Student: The binder covers a helical face and a neighbouring strand and loop on a Pedobacter response regulator.

The target sequence is: MKRTRAIVVDDDKLVLFIHKIMIEDCRPVWDTDYFPDGQSALDYINAQASKEINFIIFLDISMPGLNGWEMLDELEKNPFYNQMFVVLVTAFNSAEDKIKSARYKQVKAHIAKPFKTNDFNLLKSNESLAPFFENSVSTENIS

The starting antibody Fv is: VH: QVQLVQSGAEVKKPGASVKVSCKASGYTPKYNIDHWVRQAPGQGLEWMGYIFASLSYKKYNEKFRGKATMTSDTSASTAYMELSSLRSDDTAVYYCARNASDGLTMAYWGQGTTVTVSS VL: DIVMTQSPSTLSASVGDRVTITCKASQDIYDYLAWYQQKPGKAPKLLISDATSLQSGVPSRFSGSGSGTEFTLTISSLQPDDFATYFCQQYLNIPATFGQGTKLEIK

Co-folded model of the target and the binder:
């Protein structure tokens, strides 16, 4: 079974801190890394990516420098892009963002920031993301 | 804009406990992170931990786990820190501090509470 | 734990001098760096957040620079009110460690 790593990217330091708290409490078993900008997150992902690692990436769209859309473009160039599962995290979950994100196969879900406990429940039920939520997926995979 | 007022100085014997209070007044934003910081005589600052009461969340510096217990009474706008099993090397000034509404840094500080542990 | 190393430990200077205090982090902390001033018997006072952002009410002679692992606090023209101890702090990871402090004294 491939290792899983979680990545959280947001330039808003208070929001990033809230997300860190929520993930550490809700998913303490995740190996999670937090980045205040897209370039530092991209550099880390590119350095760590291998056939042995699946990434779940919580990605803010509106960031200075390398924004979330530009980061998605760069992630698609990675040889292991099919092991990168992106959750877009936005201040407003607009129809325009959903239409634009449909062009990116790595985007599996959208949540509004800051995310809440209920958002993890929604992600658990997402077929593409379910493997990252060990308790739900482990029971199904024991067959 | 936020003012933090701490309880007064305490003199304790080894083995006792002490509970320091920190009362906030003024505007209270939705996401308050209350920190505790220790300063032994003539020494630097040591971060002890924080409490994020609105998320029912707290974290301790591992050095102080089991020594310090942080709690909050949101109805009284008061944070507390209790130190147990006091030793002479727990003698220090203890500060509470709070973040700014749009940041993580300790923008607001209490005046400090001197705890002296002597036989 | 992220270790924060300040230099110098003590600095003697005169009113009007330009002074520089350095803080090194043991790993990349991006711009998660704050500077505090502390006078004897007083609580610390936040001067700079996010490595470079000057707090409201802090005189413009104070400035911060750097990112990653190396950071600098500069006082462009030292005033009598500036003789104090200065601390850096990282707040990227817990424990949110402080530097050991730099005592700025009258020469």
């Amino acid at each position: 079974m491939k290792r899983t790593r979680a990545i959280v990217v947001d330039d808003d330091k208070l929001v990033l801190f809230i997300h860190k708290i929520m993930i550490e409490d809700c998913r303490p078993v995740w190996d999670t890394d937090y980045f205040p900008d897209g370039q530092s997150a991209l550099d880390y992902i590119n350095a760590q990516a291998s056939k042995e690692i699946n990434f779940i990436i919580f990605l803010d769209i509106s960031m200075p420098g390398l924004n979330g859309w530009e980061m998605l473009d760069e992630l698609e160039k990675n040889p292991f892009y099919n092991q990168m599962f992106v959750v877009l995290v936005t201040a407003f979950n607009s129809a325009e963002d959903k239409i634009k994100s449909a062009r990116y196969k790595q985007v599996k879900a959208h949540i509004a920031k800051p995310f809440k406990t209920n958002d993890f429940n929604l992600l658990k039920s997402n077929e593409s993301l379910a493997p990252f939520f060990e308790n739900s997926v482990s029971t199904e995979n024991i067959s | 804009q936020v003012q933090l007022v701490q309880s007064g100085a305490e003199v304790k014997k080894p083995g006792a406990s002490v509970k320091v209070s920190c009362k906030a007044s003024g505007y209270t934003p939705k996401y308050n992170i209350d920190h505790w910081v220790r300063q032994a005589p003539g020494q630097g600052l040591e971060w002890m931990g924080y409490i994020f009461a609105s998320l029912s969340y707290k974290k301790y510096n591992e050095k102080f786990r089991g020594k310090a217990t942080m709690t909050s009474d949101t109805s009284a706008s008061t944070a507390y820190m209790e130190l147990s099993s006091l030793r002479s090397d727990d003698t220090a000034v203890y500060y509470c501090a709070r973040n700014a509404s749009d940041g993580l840094t300790m923008a607001y500080w209490g005046q400090g509470t001197t705890v002296t542990v002597s036989s | 734990d992220i270790v924060m190393t300040q230099s110098p430990s003590t600095l003697s200077a005169s009113v009007g001098d330009r002074v520089t205090i350095t803080c090194k982090a043991s790993q990349d902390i991006y711009d998660y760096l704050a500077w505090y001033q502390q006078k004897p018997g007083k609580a610390p006072k936040l001067l700079i957040s996010d490595a470079t952002s000057l707090q409201s009410g802090v005189p413009s002679r104070f400035s911060g620079s750097g990112s990653g692992t190396e950071f600098t606090l500069t006082i462009s023209s030292l005033q009598p009110d500036d003789f104090a101890t200065y601390f850096c702090q990282q707040y990227l990871n817990i424990p949110a460690t402080f530097g050991q402090g730099t005592k700025l004294e009258i020469k």

How do they meet?

Tutor: All structures and binding effects here are predictions, with no assay behind them. HC and LC mark the binder's heavy and light chains, each numbered sequentially; other residues are the target's. The HC loops cover hydrophobic Leu14, Phe17, Ile18 and Ile21, while the LC loops meet Lys13 and Lys20.

Student: Would HC Leu104 to Trp be expected to raise or lower binding?

Tutor: Lower it greatly, most likely. In CDR-H3, the leucine nestles against Lys13, Leu14 and Phe17. The mutant has no reliable pose, perhaps because tryptophan is too bulky there.

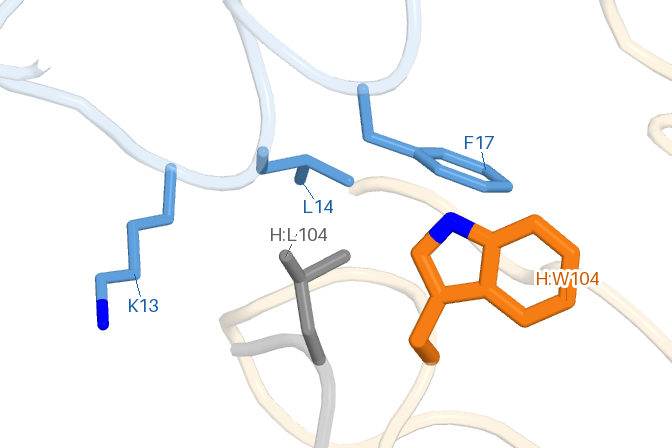
HC Leu104 to Trp, with the old side chain gray, the new one orange, and target Lys13, Leu14 and Phe17 blue. These views use one predicted model apiece and draw its polar contacts as dashes; a bond that most other predictions lack is treated as absent in the text.

Student: After LC Tyr32 to Asp, how well is it predicted to bind?

Tutor: Probably about as well as before, so the parent sequence stays. This CDR-L1 position trades packing against Lys13 for a salt bridge to it. The pose shifts, adding HC contacts with Leu14 and Met22, but Lys13 loses its bridge to LC Asp31 and its packing with LC Asp50. Gains and losses may cancel.

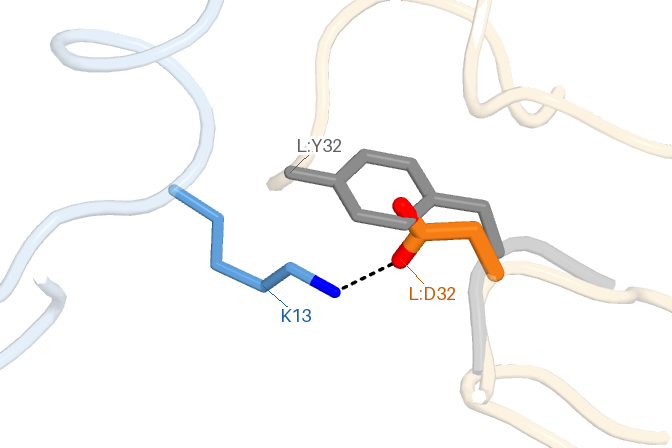
LC Tyr32 to Asp beside target Lys13, with the old binder laid onto the new pose.

Student: True or false: LC Leu92 to Asp would boost predicted affinity.

Tutor: False; predicted affinity falls sharply. The CDR-L3 leucine only grazes Lys20, and although aspartate could in principle pair with lysine, no dependable complex emerges. That faint contact doesn't explain so large a loss.

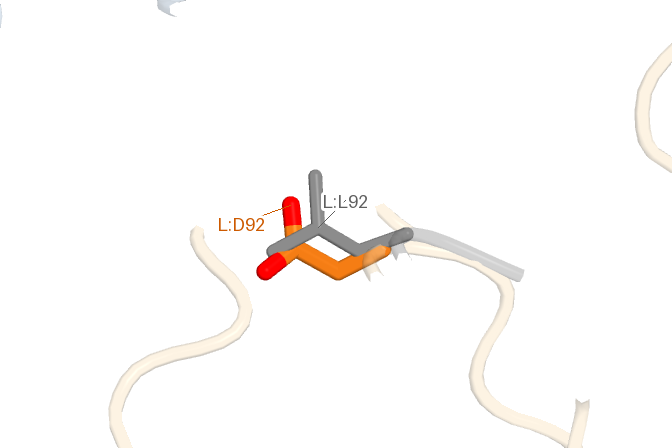
LC Leu92 to Asp, laid onto the earlier pose.

Student: True or false: the LC Asp31 to Glu mutant would outperform the parent sequence.

Tutor: False, it is expected to underperform. The CDR-L1 aspartate forms a salt bridge with Lys13, whereas the mutant's placement is uncertain. Glutamate keeps the charge, so its extra length may be the problem.

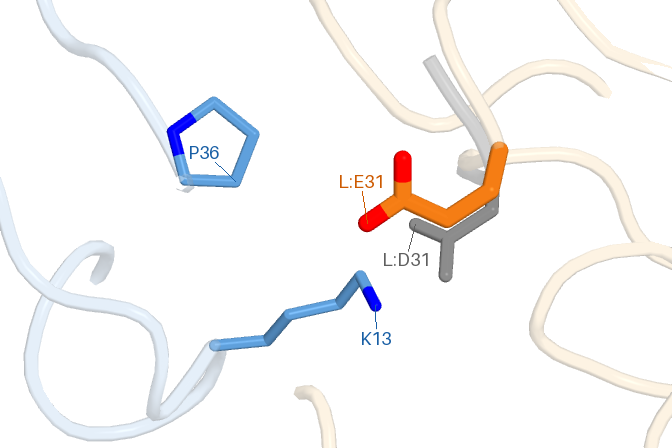
LC Asp31 to Glu on the earlier pose, near target Lys13 and Pro36.

Student: Is LC Leu92 to Phe predicted to be affinity-enhancing, affinity-reducing or neutral?

Tutor: Strongly affinity-enhancing, as modelled, and this mutant becomes the parent sequence. A glancing contact with Lys20 becomes a backbone hydrogen bond. The ring cannot make that bond itself, but it may help seat the loop in a way leucine and aspartate do not.

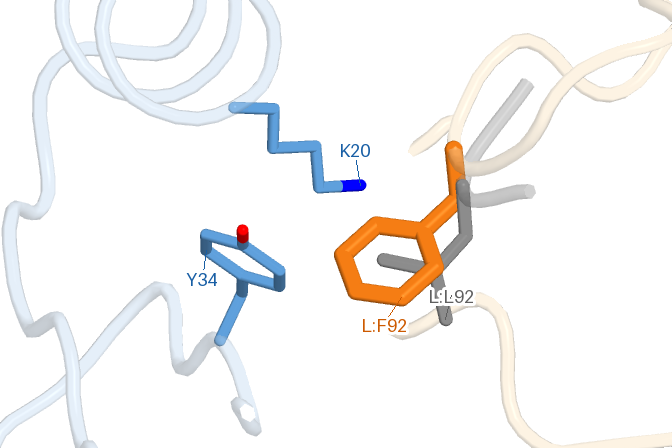
LC Leu92 to Phe, with target Lys20 and Tyr34.

Student: Would LC Tyr30 to Met be expected to raise or lower binding?

Tutor: Most likely lower it a great deal. This CDR-L1 tyrosine rests against Pro36 and Ser40, and methionine yields no convincing pose. Aromatic rings stack well on proline, which a flexible chain may not reproduce.

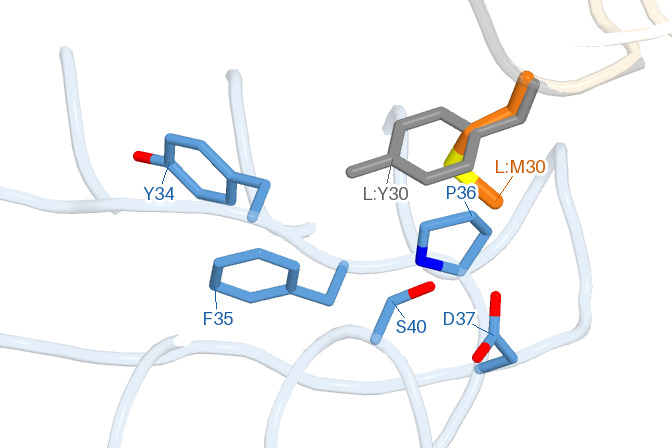
LC Tyr30 to Met on the earlier pose, with target Tyr34, Phe35, Pro36, Asp37 and Ser40.

Student: How well is it expected to bind after HC Asp102 to Gly?

Tutor: Probably much as before, and the edit is not kept. The CDR-H3 aspartate has no lasting contact, and glycine merely brushes Leu14.

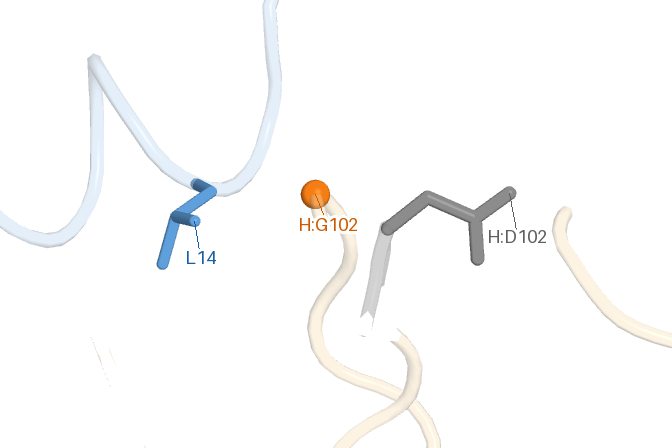
HC Asp102 to Gly, near target Leu14.

Student: True or false: LC Tyr30 to Ser would increase predicted affinity.

Tutor: False; computed affinity drops steeply. Without the ring against Pro36 and Ser40, the binder cannot be placed reliably. Serine retains a hydroxyl and methionine is hydrophobic, yet neither suffices, suggesting that the ring matters.

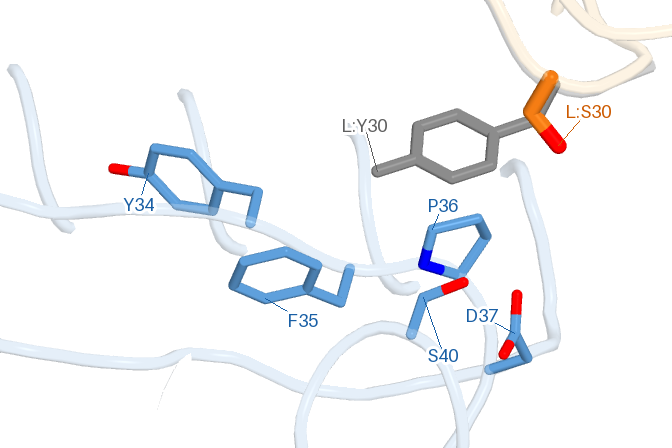
LC Tyr30 to Ser on the earlier pose, with target Tyr34, Phe35, Pro36, Asp37 and Ser40.

Student: True or false: the HC Tyr57 to Ser mutant would outperform the parent sequence.

Tutor: True, it is predicted to bind better, and the edit joins LC Phe92 in the parent sequence. Both side chains lie against Ile21 from CDR-H2, so the contacts don't explain the gain. A smaller residue may simply fit more easily.

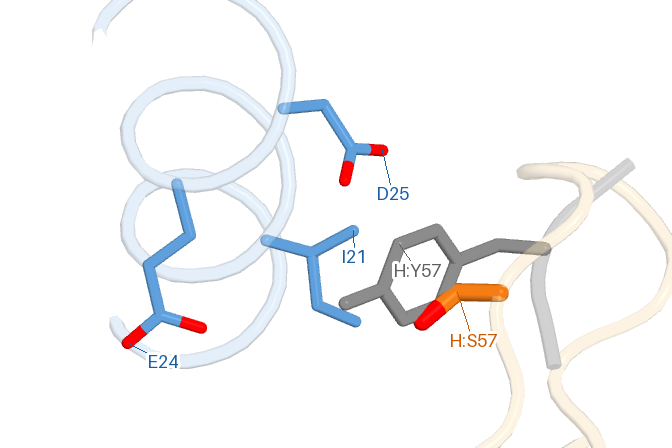
HC Tyr57 to Ser, with target Ile21, Glu24 and Asp25.

Student: How would you classify HC Phe52 to Ile?

Tutor: Affinity-reducing, by prediction. The CDR-H2 phenylalanine spans Phe17, Ile18 and Ile21, while isoleucine scarcely reaches Phe17. LC Tyr91 also loses its contact with Lys13. This patch seems to need a broad side chain as well as a hydrophobic one.

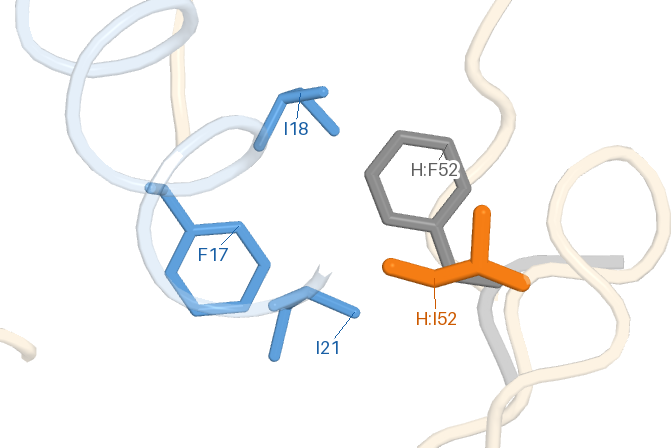
HC Phe52 to Ile, with target Phe17, Ile18 and Ile21.

Student: With HC Ser57 now present, would HC Asp102 to Gly be expected to raise or lower binding?

Tutor: Neither; it would likely leave predicted binding unchanged, and the parent sequence stands. Aspartate still has no stable partner. Glycine skims Asp12 and Leu14, and HC Phe52 picks up Leu14, without evident benefit.

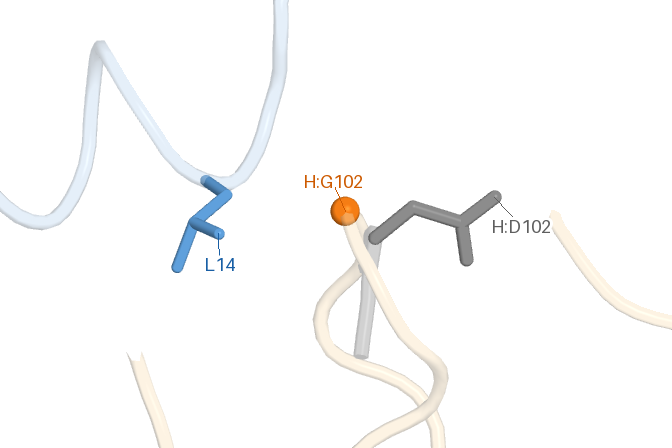
HC Asp102 to Gly, beside target Leu14.

Student: After HC Pro29 to Ala, how well is it predicted to bind?

Tutor: Probably about equally well, so proline stays. Neither residue makes a persistent contact from this CDR-H1 position.

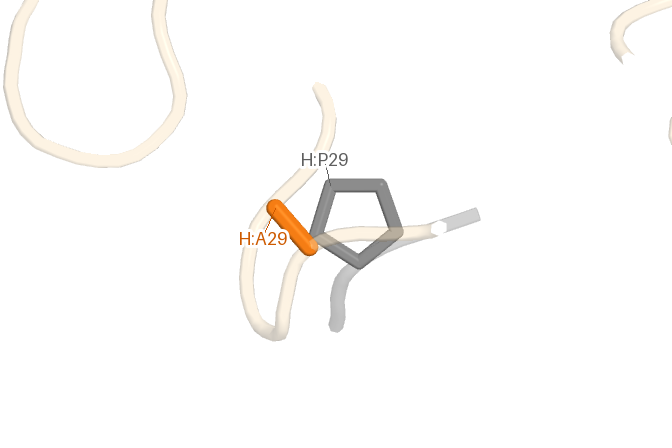
Close-up of HC Pro29 to Ala.

Student: True or false: HC Leu104 to Asp would boost computed affinity.

Tutor: False; modelled affinity goes far down. Aspartate keeps leucine's contact with Phe17 but loses Lys13 and Leu14, and HC Leu55 leaves Ile21. HC Tyr31 gains Leu14, and hydrogen bonds link HC Ser57 to Asp25 and LC Phe92 to Lys20, but these do not compensate. Burying a charge here is probably costly; together with the tryptophan result, this suggests both size and hydrophobicity count.

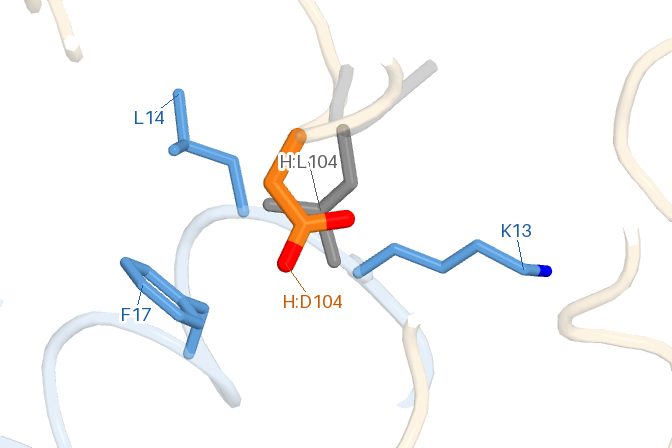
HC Leu104 to Asp, with target Lys13, Leu14 and Phe17.

Student: True or false: the LC Tyr32 to Ala mutant would beat the parent sequence.

Tutor: False, it is expected to fall far short. Tyrosine lies against Lys13 and Pro36, and alanine leaves no trustworthy pose. Since aspartate ties in the starting design, the position may need to engage Lys13, through either packing or charge.

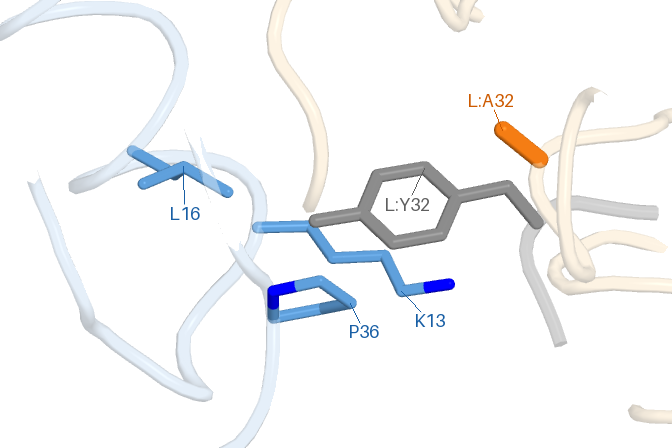
LC Tyr32 to Ala, with target Lys13, Leu16 and Pro36.

Student: Is LC Asp31 to Arg expected to be enhancing, reducing or neutral?

Tutor: Severely affinity-reducing, as computed. A salt-bridge partner of Lys13 becomes a long, positive side chain, and no clear binding arrangement remains. Repulsion is a plausible cause.

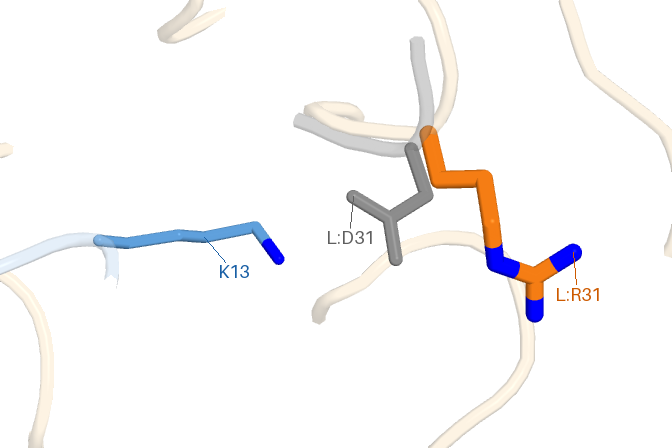
LC Asp31 to Arg on the earlier pose, near target Lys13.

Student: Is LC Asp50 to Met predicted to raise or lower binding?

Tutor: Lower it sharply, most likely. The CDR-L2 aspartate both presses against Lys13 and pairs with its charge. The mutant docks without confidence, presumably because methionine cannot replace the salt bridge.

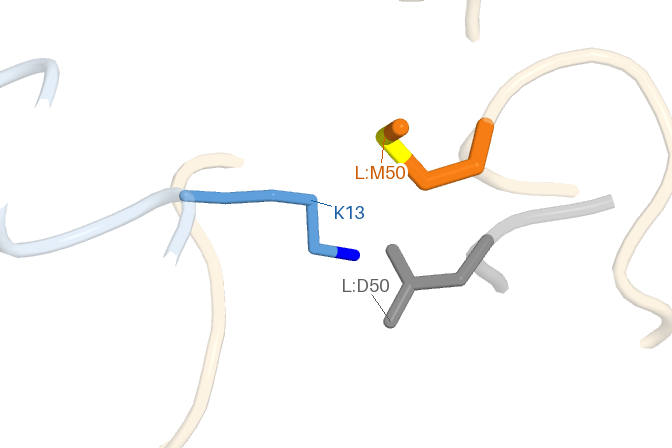
LC Asp50 to Met, beside target Lys13.

Student: Which design ranks highest overall?

Tutor: The one carrying LC Leu92 to Phe and HC Tyr57 to Ser. It is predicted to bind far better than the start, with moderate confidence in its interface.

Its sequence is: VH: QVQLVQSGAEVKKPGASVKVSCKASGYTPKYNIDHWVRQAPGQGLEWMGYIFASLSSKKYNEKFRGKATMTSDTSASTAYMELSSLRSDDTAVYYCARNASDGLTMAYWGQGTTVTVSS VL: DIVMTQSPSTLSASVGDRVTITCKASQDIYDYLAWYQQKPGKAPKLLISDATSLQSGVPSRFSGSGSGTEFTLTISSLQPDDFATYFCQQYFNIPATFGQGTKLEIK

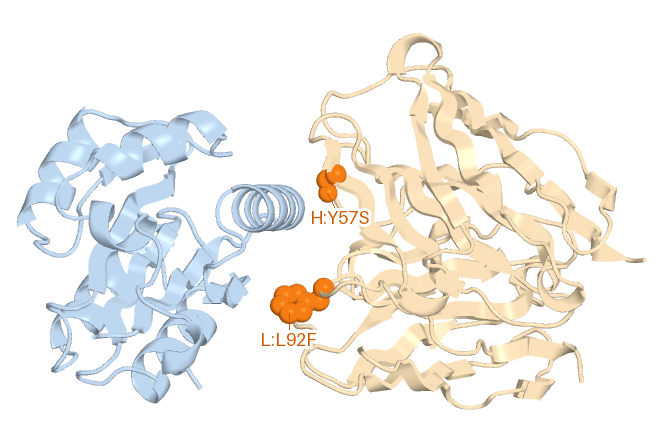
The final complex, target pale blue and binder pale orange, with HC Ser57 and LC Phe92 as orange spheres.

Student: What does this target want from a binder?

Tutor: The predictions favor hydrophobic cover for the helix: a medium-sized HC Leu104 over Leu14 and Phe17, and aromatic HC Phe52 across Phe17, Ile18 and Ile21. They favor short acids, LC Asp31 and LC Asp50, around Lys13, with LC Tyr32 alongside and the ring of LC Tyr30 on Pro36.

They also prefer aromatic LC Phe92 and small HC Ser57, for less certain reasons: the hydrogen bond from LC Phe92 to Lys20 does not persist in the final design. HC Pro29 and HC Asp102 tolerate the edits tried. The predictions disfavor great bulk or an acid at HC 104, an acid at LC 92, losing the rings at HC 52 or LC 30, trimming LC 32 to alanine, and lengthening, neutralizing or reversing the acids that meet Lys13.